Side-chain replacements in a nanobody designed against UhpA

Target, the bacterial transcriptional regulatory protein UhpA: MATGGCYLTPDIAVKLAAGRQDPLTKRERQVAEKLAQGMAVKEIAAELGLSPKTVHVHRANLMEKLNVSNDVELARRMFDGWQ

Starting nanobody: DVQLVESGGGLVQAGGSLRLSCAASGFTFSSYNMYWGRQAPGKGREWVSGIARGGGTTAYASSVKGRFTISRDNAKNTLYLQMNNLKPEDTALYYCVKPNYLGSSGFSISPLDFYWGQGTQVTVSS

The site was largely helical. In the starting model, the binder's CDR1 lay against target residues L35 to G38, CDR2 reached target E43 and N70 to E73, and CDR3 and the framework met target F79 and the strand from G4 to L8. All structures and binding outcomes here were computed, and none was measured. Numbering is sequential along each chain rather than by an antibody scheme. Replacements were always in the binder, and each variant was built on and compared with the reference, the best design up to that point.

The first variant combined S to N at position 31 with T to F at position 57. S31 had grazed target Q37 and G38, while T57 rested on target N70 and V72. The pair was expected to hurt greatly, and no reliable complex emerged. An aromatic ring may have been too bulky for the space T57 occupied, although either change could have been responsible.

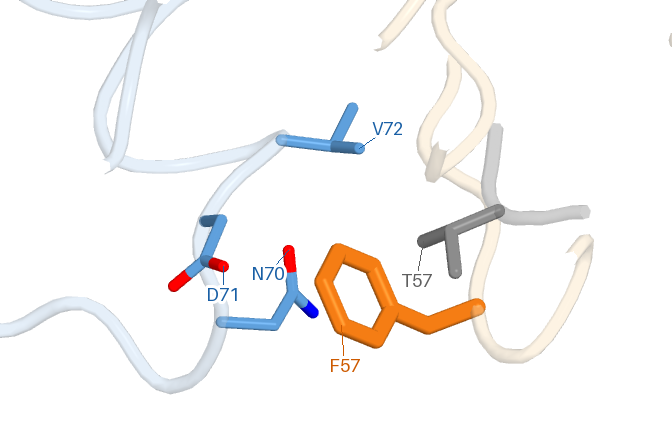
T to F at position 57 beside target N70, D71 and V72, with the old side chain gray, the new one orange and target residues blue. In every panel, a dashed line is a polar contact in that particular model; the discussion ignores those that don't recur across predictions.

Next came A to I at position 59 and S to R at position 110. A59 had sat against target V72 and E73, and S110 lightly touched target E33. This was a far poorer predicted binder, with no dependable placement on the target. Branched isoleucine may have crowded a close contact suited to a methyl group.

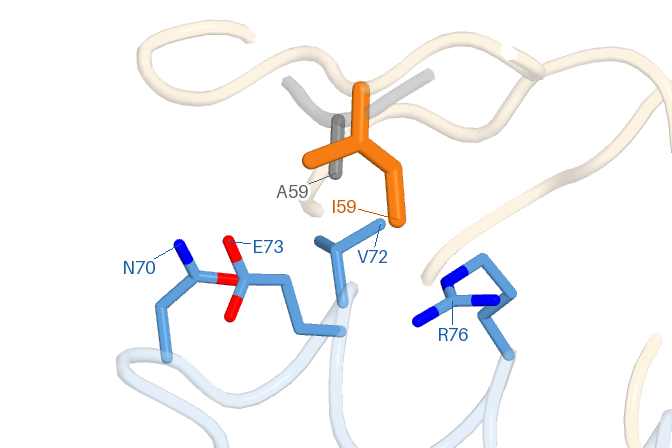
A to I at position 59, near target V72, E73 and R76.

N to R at position 33 was paired with S to N at position 110, the serine at the edge of target E33. N33 had hydrogen-bonded to the target backbone at L35 and Q37 and lay against G38. By the model, the variant was much less likely to bind, and its position was unresolved. A short amide probably fitted this exposed backbone better than a long, charged chain could.

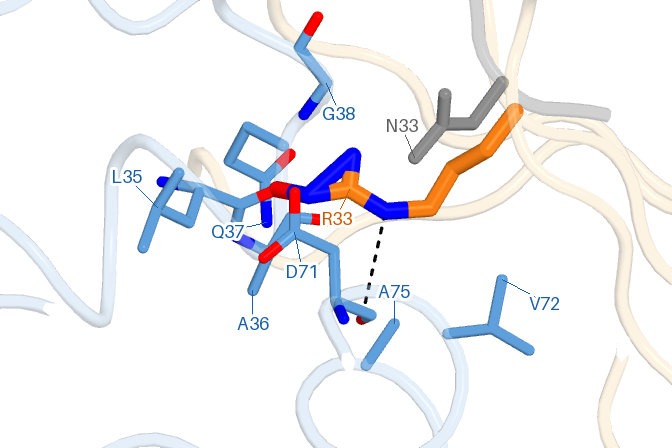
N to R at position 33, near target L35 to G38 and D71.

Another variant carried G to K at position 50 and L to F at position 112. G50 had just reached target V72, and L112 packed against target E33 and M78. Predicted binding was far poorer, and the model found no convincing arrangement. Both replacements added bulk, so crowding at either place was plausible.

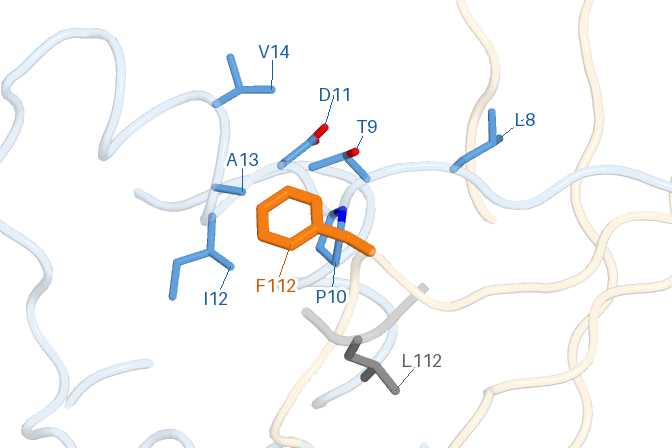
L to F at position 112, overlaid on the reference pose, near target L8 to V14.

S to A at position 105 accompanied D to M at position 113. S105 had no stable target contact, whereas D113 lay on target Y7. Predicted binding was essentially unchanged, and the reference was kept. M113 extended along target Y7, L8 and T9, A105 stayed clear, and binder Y101 gained a backbone hydrogen bond to target Q37. The extra contact brought no evident benefit.

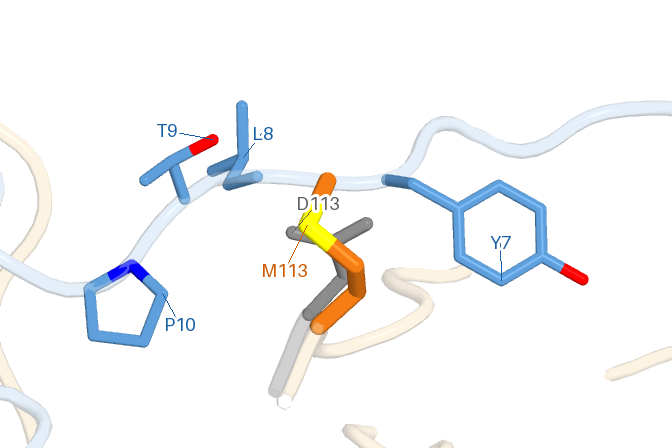
D to M at position 113, beside target Y7, L8 and T9.

In CDR3, P to I at position 99 was combined with Y to N at position 115. P99 had touched target Q37, and Y115 had covered target G4, G5 and Y7, hydrogen-bonding to the G5 backbone. The result was a better predicted binder and became the reference. The binder shifted: I99 met target A36 as well as Q37, N115 made no lasting contact, and framework R45 bonded to the backbone of target Q83. Isoleucine may have added nonpolar packing or freed the loop from proline's constraint, but the two contributions were not separated.

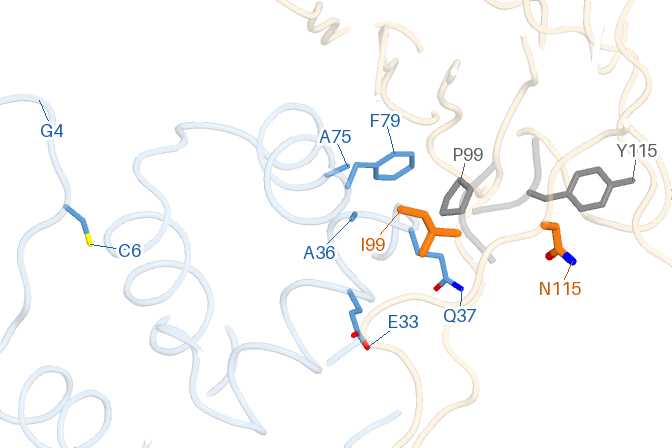
P to I at position 99 and Y to N at position 115, with target G4, C6, A36, Q37 and F79.

On this reference, Y to F at position 35 was tested with F to N at position 114. Y35 had hydrogen-bonded to the backbone of target A36 amid V72, A75 and F79, while F114 lay against target F79 and W82. These replacements were expected to hurt severely and gave no credible complex. One removed a hydrogen-bonding hydroxyl and the other put a polar amide on an aromatic surface, so either could explain the loss.

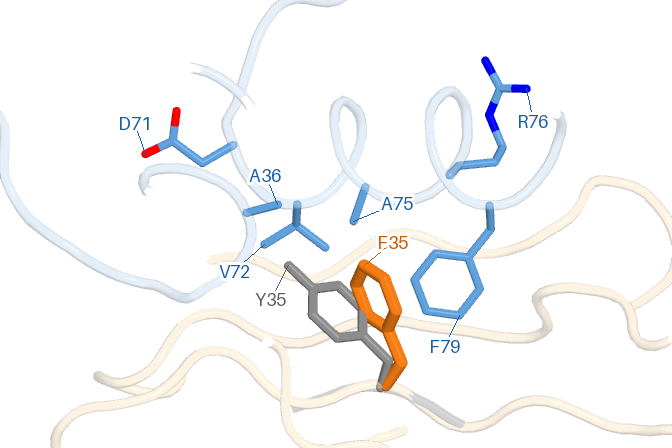
Y to F at position 35, overlaid on the reference pose, near target A36, V72, A75 and F79.

Within CDR2, I to L at position 51 joined A to K at position 59. I51 had brushed target V72, and A59 sat on target V72 and E73. The model made this variant far less likely to bind. Both new residues kept the same neighbors, so the contacts did not explain the drop. Lysine formed no salt bridge with E73 and, like isoleucine earlier, may have been too large.

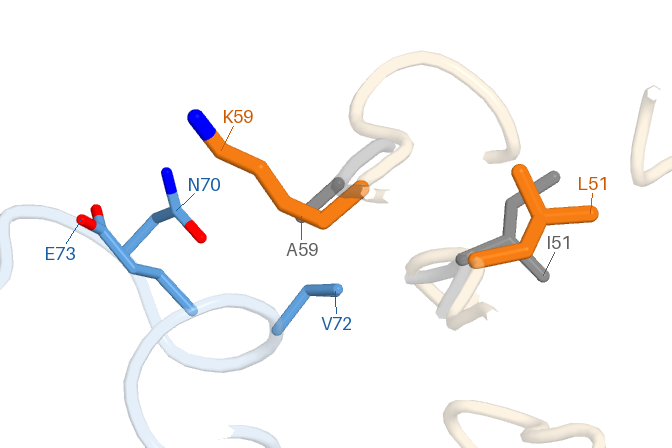
A to K at position 59 and I to L at position 51, near target N70, V72 and E73.

N to E at position 33 came with N to S at position 100. N33 now bonded to the target backbone at L35, A36 and Q37, whereas N100 only skimmed Q37. A much poorer predicted binder resulted, without a trustworthy pose. Glutamate's side chain cannot normally donate a hydrogen bond, which probably left it mismatched with the backbone carbonyls.

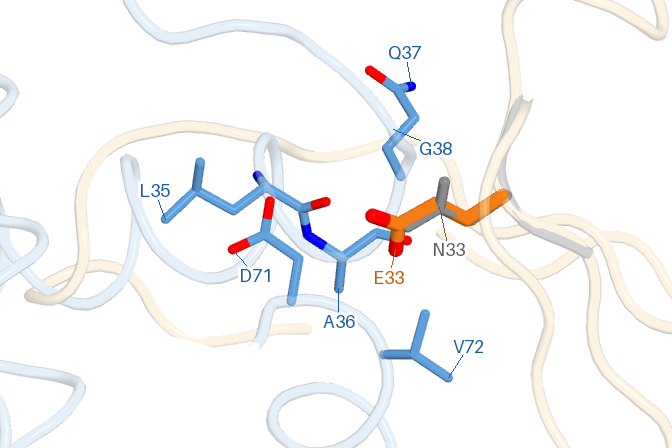
N to E at position 33, overlaid on the reference pose, near target L35 to G38.

The same two residues, one bonded to the target backbone and one at the edge of target Q37, then underwent N to R at position 33 and N to R at position 100. This was expected to hurt badly. R33 bonded to the backbone of target L35, A36 and D71, but the binder moved and the backbone pairing with Q37 disappeared. Binder Y32 left Q37, Y35 left V72, and R100 had no steady partner. New contacts by binder V97 and L102 did not compensate, suggesting that arginine at 33 fitted only by displacing its neighbors.

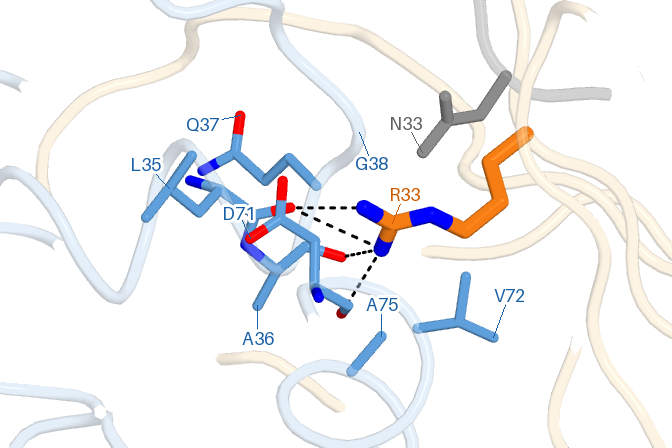
N to R at position 33, with target L35 to G38, D71 and V72.

A to G at position 52 was made together with T to I at position 57. A52 had barely reached target V72, and T57 rested on target N70 and V72. The variant was about as likely to bind as the reference, by the model, and was not adopted. Its contacts at both positions were unchanged. Isoleucine shares threonine's branched shape, suggesting that the hydroxyl was dispensable.

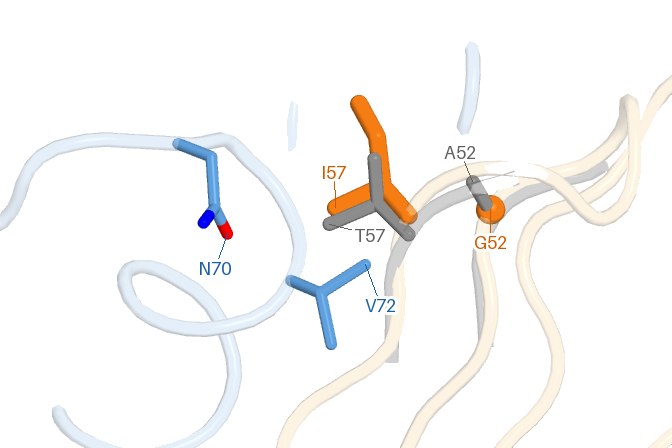
T to I at position 57 and A to G at position 52, beside target N70 and V72.

A further variant had N to Y at position 33 and R to S at position 53. N33 had held the target backbone from L35 to Q37, while R53 bonded to the backbone of target G38 and formed a salt bridge with E43. Predicted binding fell sharply, and no settled complex was obtained. Tyrosine was probably too large, and serine was too short and uncharged to replace the salt bridge.

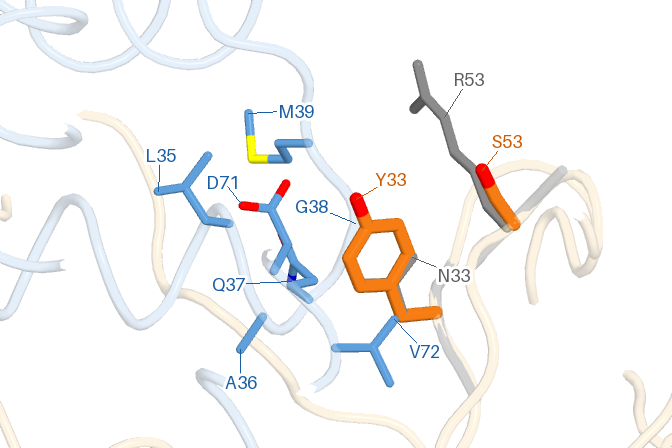
N to Y at position 33 and R to S at position 53, overlaid on the reference pose, near target L35 to M39.

Y to R at position 35 was coupled with T to L at position 57. Y35 had bridged target A36 and the V72, A75 and F79 surface, and T57 touched target N70 and V72. The combination was a far poorer predicted binder and could not be placed reliably. A charge in tyrosine's nonpolar surroundings was a likely cause, though leucine's different branching may also have mattered.

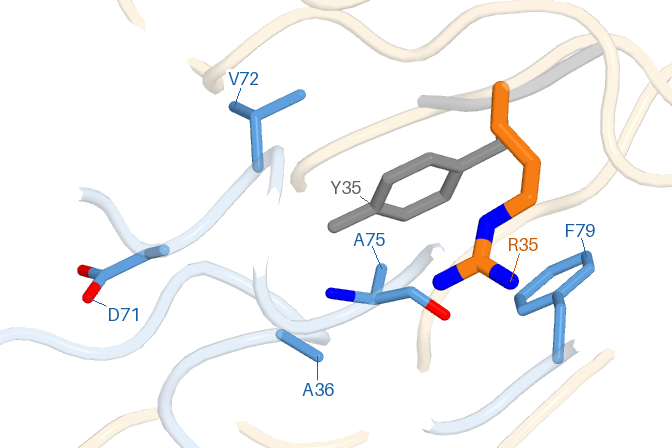
Y to R at position 35, overlaid on the reference pose, near target A36, V72, A75 and F79.

Y to F at position 35 was then combined with I to N at position 99. Both original residues had contacted target A36, Y35 through a hydrogen bond and I99 by packing that extended to Q37. Binding was much less likely, by the model, which gave no firm pose. The lost hydroxyl was common to both phenylalanine variants, but reduced nonpolar packing at 99 could also have contributed.

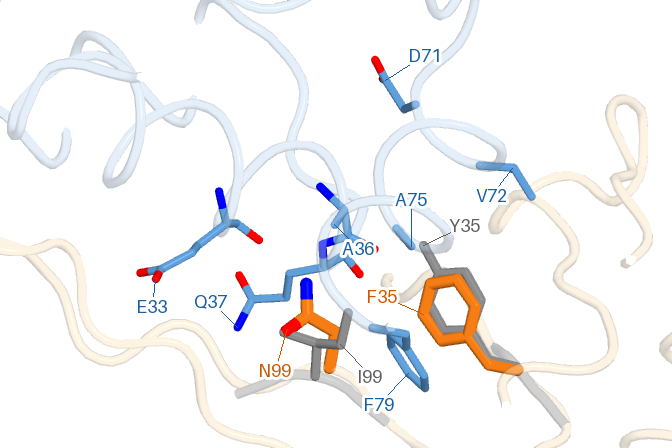
Y to F at position 35 and I to N at position 99, overlaid on the reference pose, near target A36, Q37 and F79.

N to R at position 100 was next paired with D to Y at position 113. N100 had grazed target Q37, and D113 no longer had a stable contact. The pair was expected to help, and this variant became the reference. In a shifted pose, Y113 lay on target C6, binder I99 and F114 reached target M78, and R45 lost its bond to target Q83. R100 remained peripheral, so the ring against the target strand was the likelier contributor. Tolerance of R100 here also pointed to R33 as the problem in the double-arginine variant.

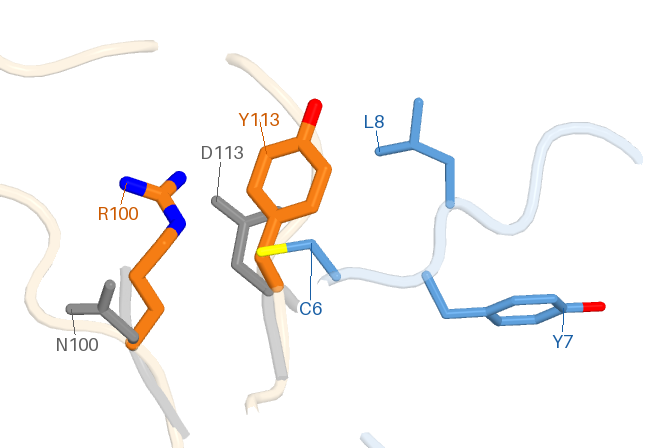
D to Y at position 113 and N to R at position 100, with the old binder overlaid on the new pose, near target C6, Y7 and L8.

Y to L at position 32 and F to S at position 114 followed. Y32 had packed on target Q37, and F114 on target M78 and F79. This variant was a poorer predicted binder. L32 still met Q37, but S114 lost contact, and the binder shifted, bringing framework R45 and W116 onto target W82 while I99 left M78. As with asparagine, a small polar residue at 114 probably left the hydrophobic patch poorly covered.

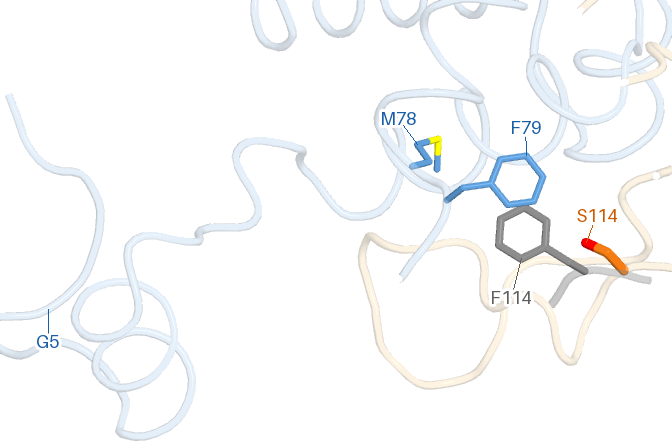
F to S at position 114, near target G5, M78 and F79.

A to L at position 52 was tried with Y to S at position 113. A52 had lain at the fringe of target V72, and Y113 on target C6. The model judged the variant less likely to bind. L52 packed against V72, but binder T57 lost that contact as the pose moved, and S113 had no steady partner. Either crowding by leucine or loss of the ring may have been responsible.

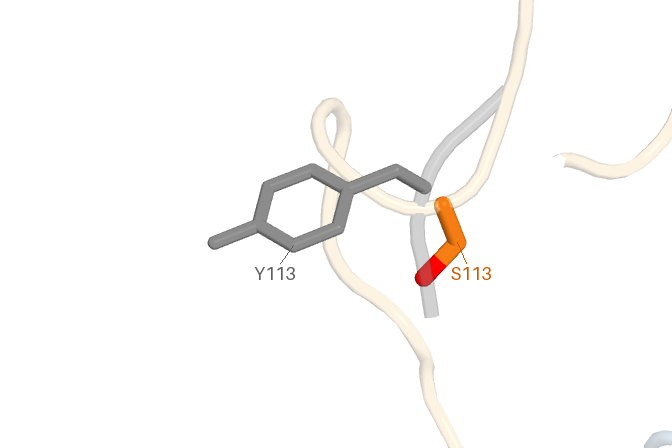
Y to S at position 113, with the old binder overlaid on the new pose and no target residue close enough to draw.

Y to A at position 101 was combined with F to S at position 107. Y101 had packed against and hydrogen-bonded to target E47, while F107 had no persistent contact. The variant was a better predicted binder and replaced the reference. As the pose shifted, A101 settled against target E33 and K34 with a backbone hydrogen bond to Q37, and the S107 backbone bonded to target K26. Binder I99 left target A36, Q37 and M78. Shedding the rings may have let CDR3 lie closer to the helix, although neither replacement was tested alone.

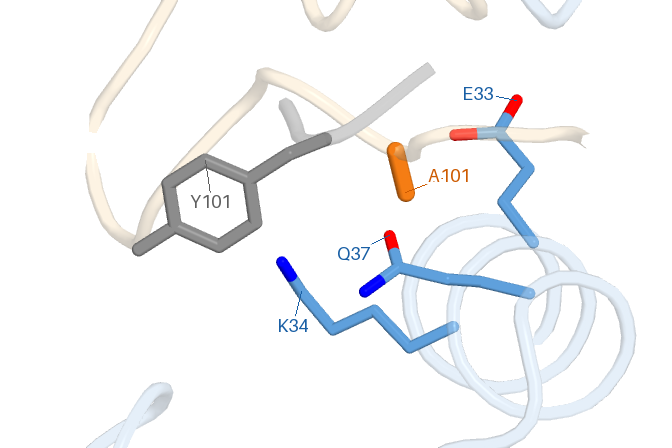
Y to A at position 101, with the old binder overlaid on the new pose, beside target E33, K34 and Q37.

I to A at position 99 was joined by L to V at position 112. I99 now rested on target F79, and L112 packed on target E33 and M78 while pairing its backbone with target L8. The changes were expected to hurt greatly. A99 only brushed target A36 and Q37. V112 kept its packing and reached target W82, but the backbone bonds from binder 112 to target L8 and binder F114 to target C6 were lost. The shorter side chains probably loosened the loop's hold on the strand.

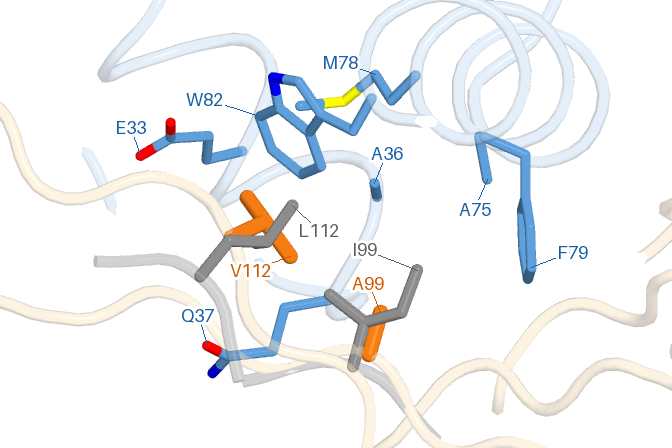
L to V at position 112 and I to A at position 99, near target E33, A36, Q37, M78, F79 and W82.

The best design overall carried I99, R100, A101, S107, Y113 and N115. It was a far better predicted binder than the start, with a confidently modelled interface.

Final nanobody: DVQLVESGGGLVQAGGSLRLSCAASGFTFSSYNMYWGRQAPGKGREWVSGIARGGGTTAYASSVKGRFTISRDNAKNTLYLQMNNLKPEDTALYYCVKIRALGSSGSSISPLYFNWGQGTQVTVSS

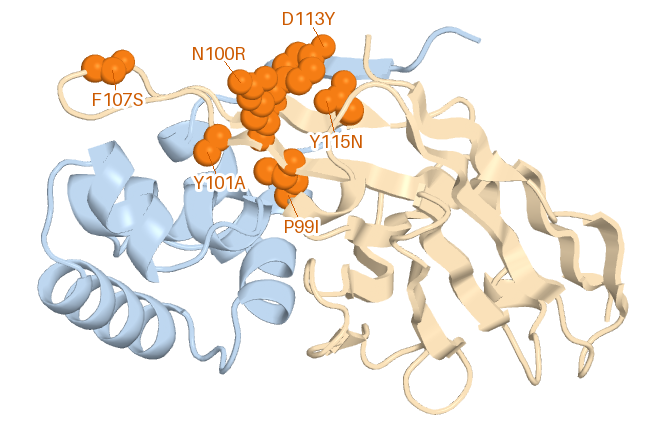
The final complex, with the target pale blue, the binder pale orange and side chains that differ from the start shown as orange spheres.

Because replacements came in pairs, preferences at individual positions remained inferences. The predictions favored a short amide at binder position 33 and tyrosine at 35 to engage the target backbone from L35 to Q37, with R53 reaching target E43. They favored hydrophobic side chains at 99, 112 and 114 (isoleucine, leucine and phenylalanine) over target M78, F79 and W82, and tyrosine at 113 on the target strand, which paired with the binder backbone at 112, 114 and 116. Small residues suited 101 and 107, alanine suited 59, and threonine or isoleucine suited 57. The changes to avoid, by these predictions, were bulky or charged residues at 33, loss of the tyrosine at 35, larger side chains at 50 or 59 against target V72, and smaller or polar replacements in the hydrophobic group.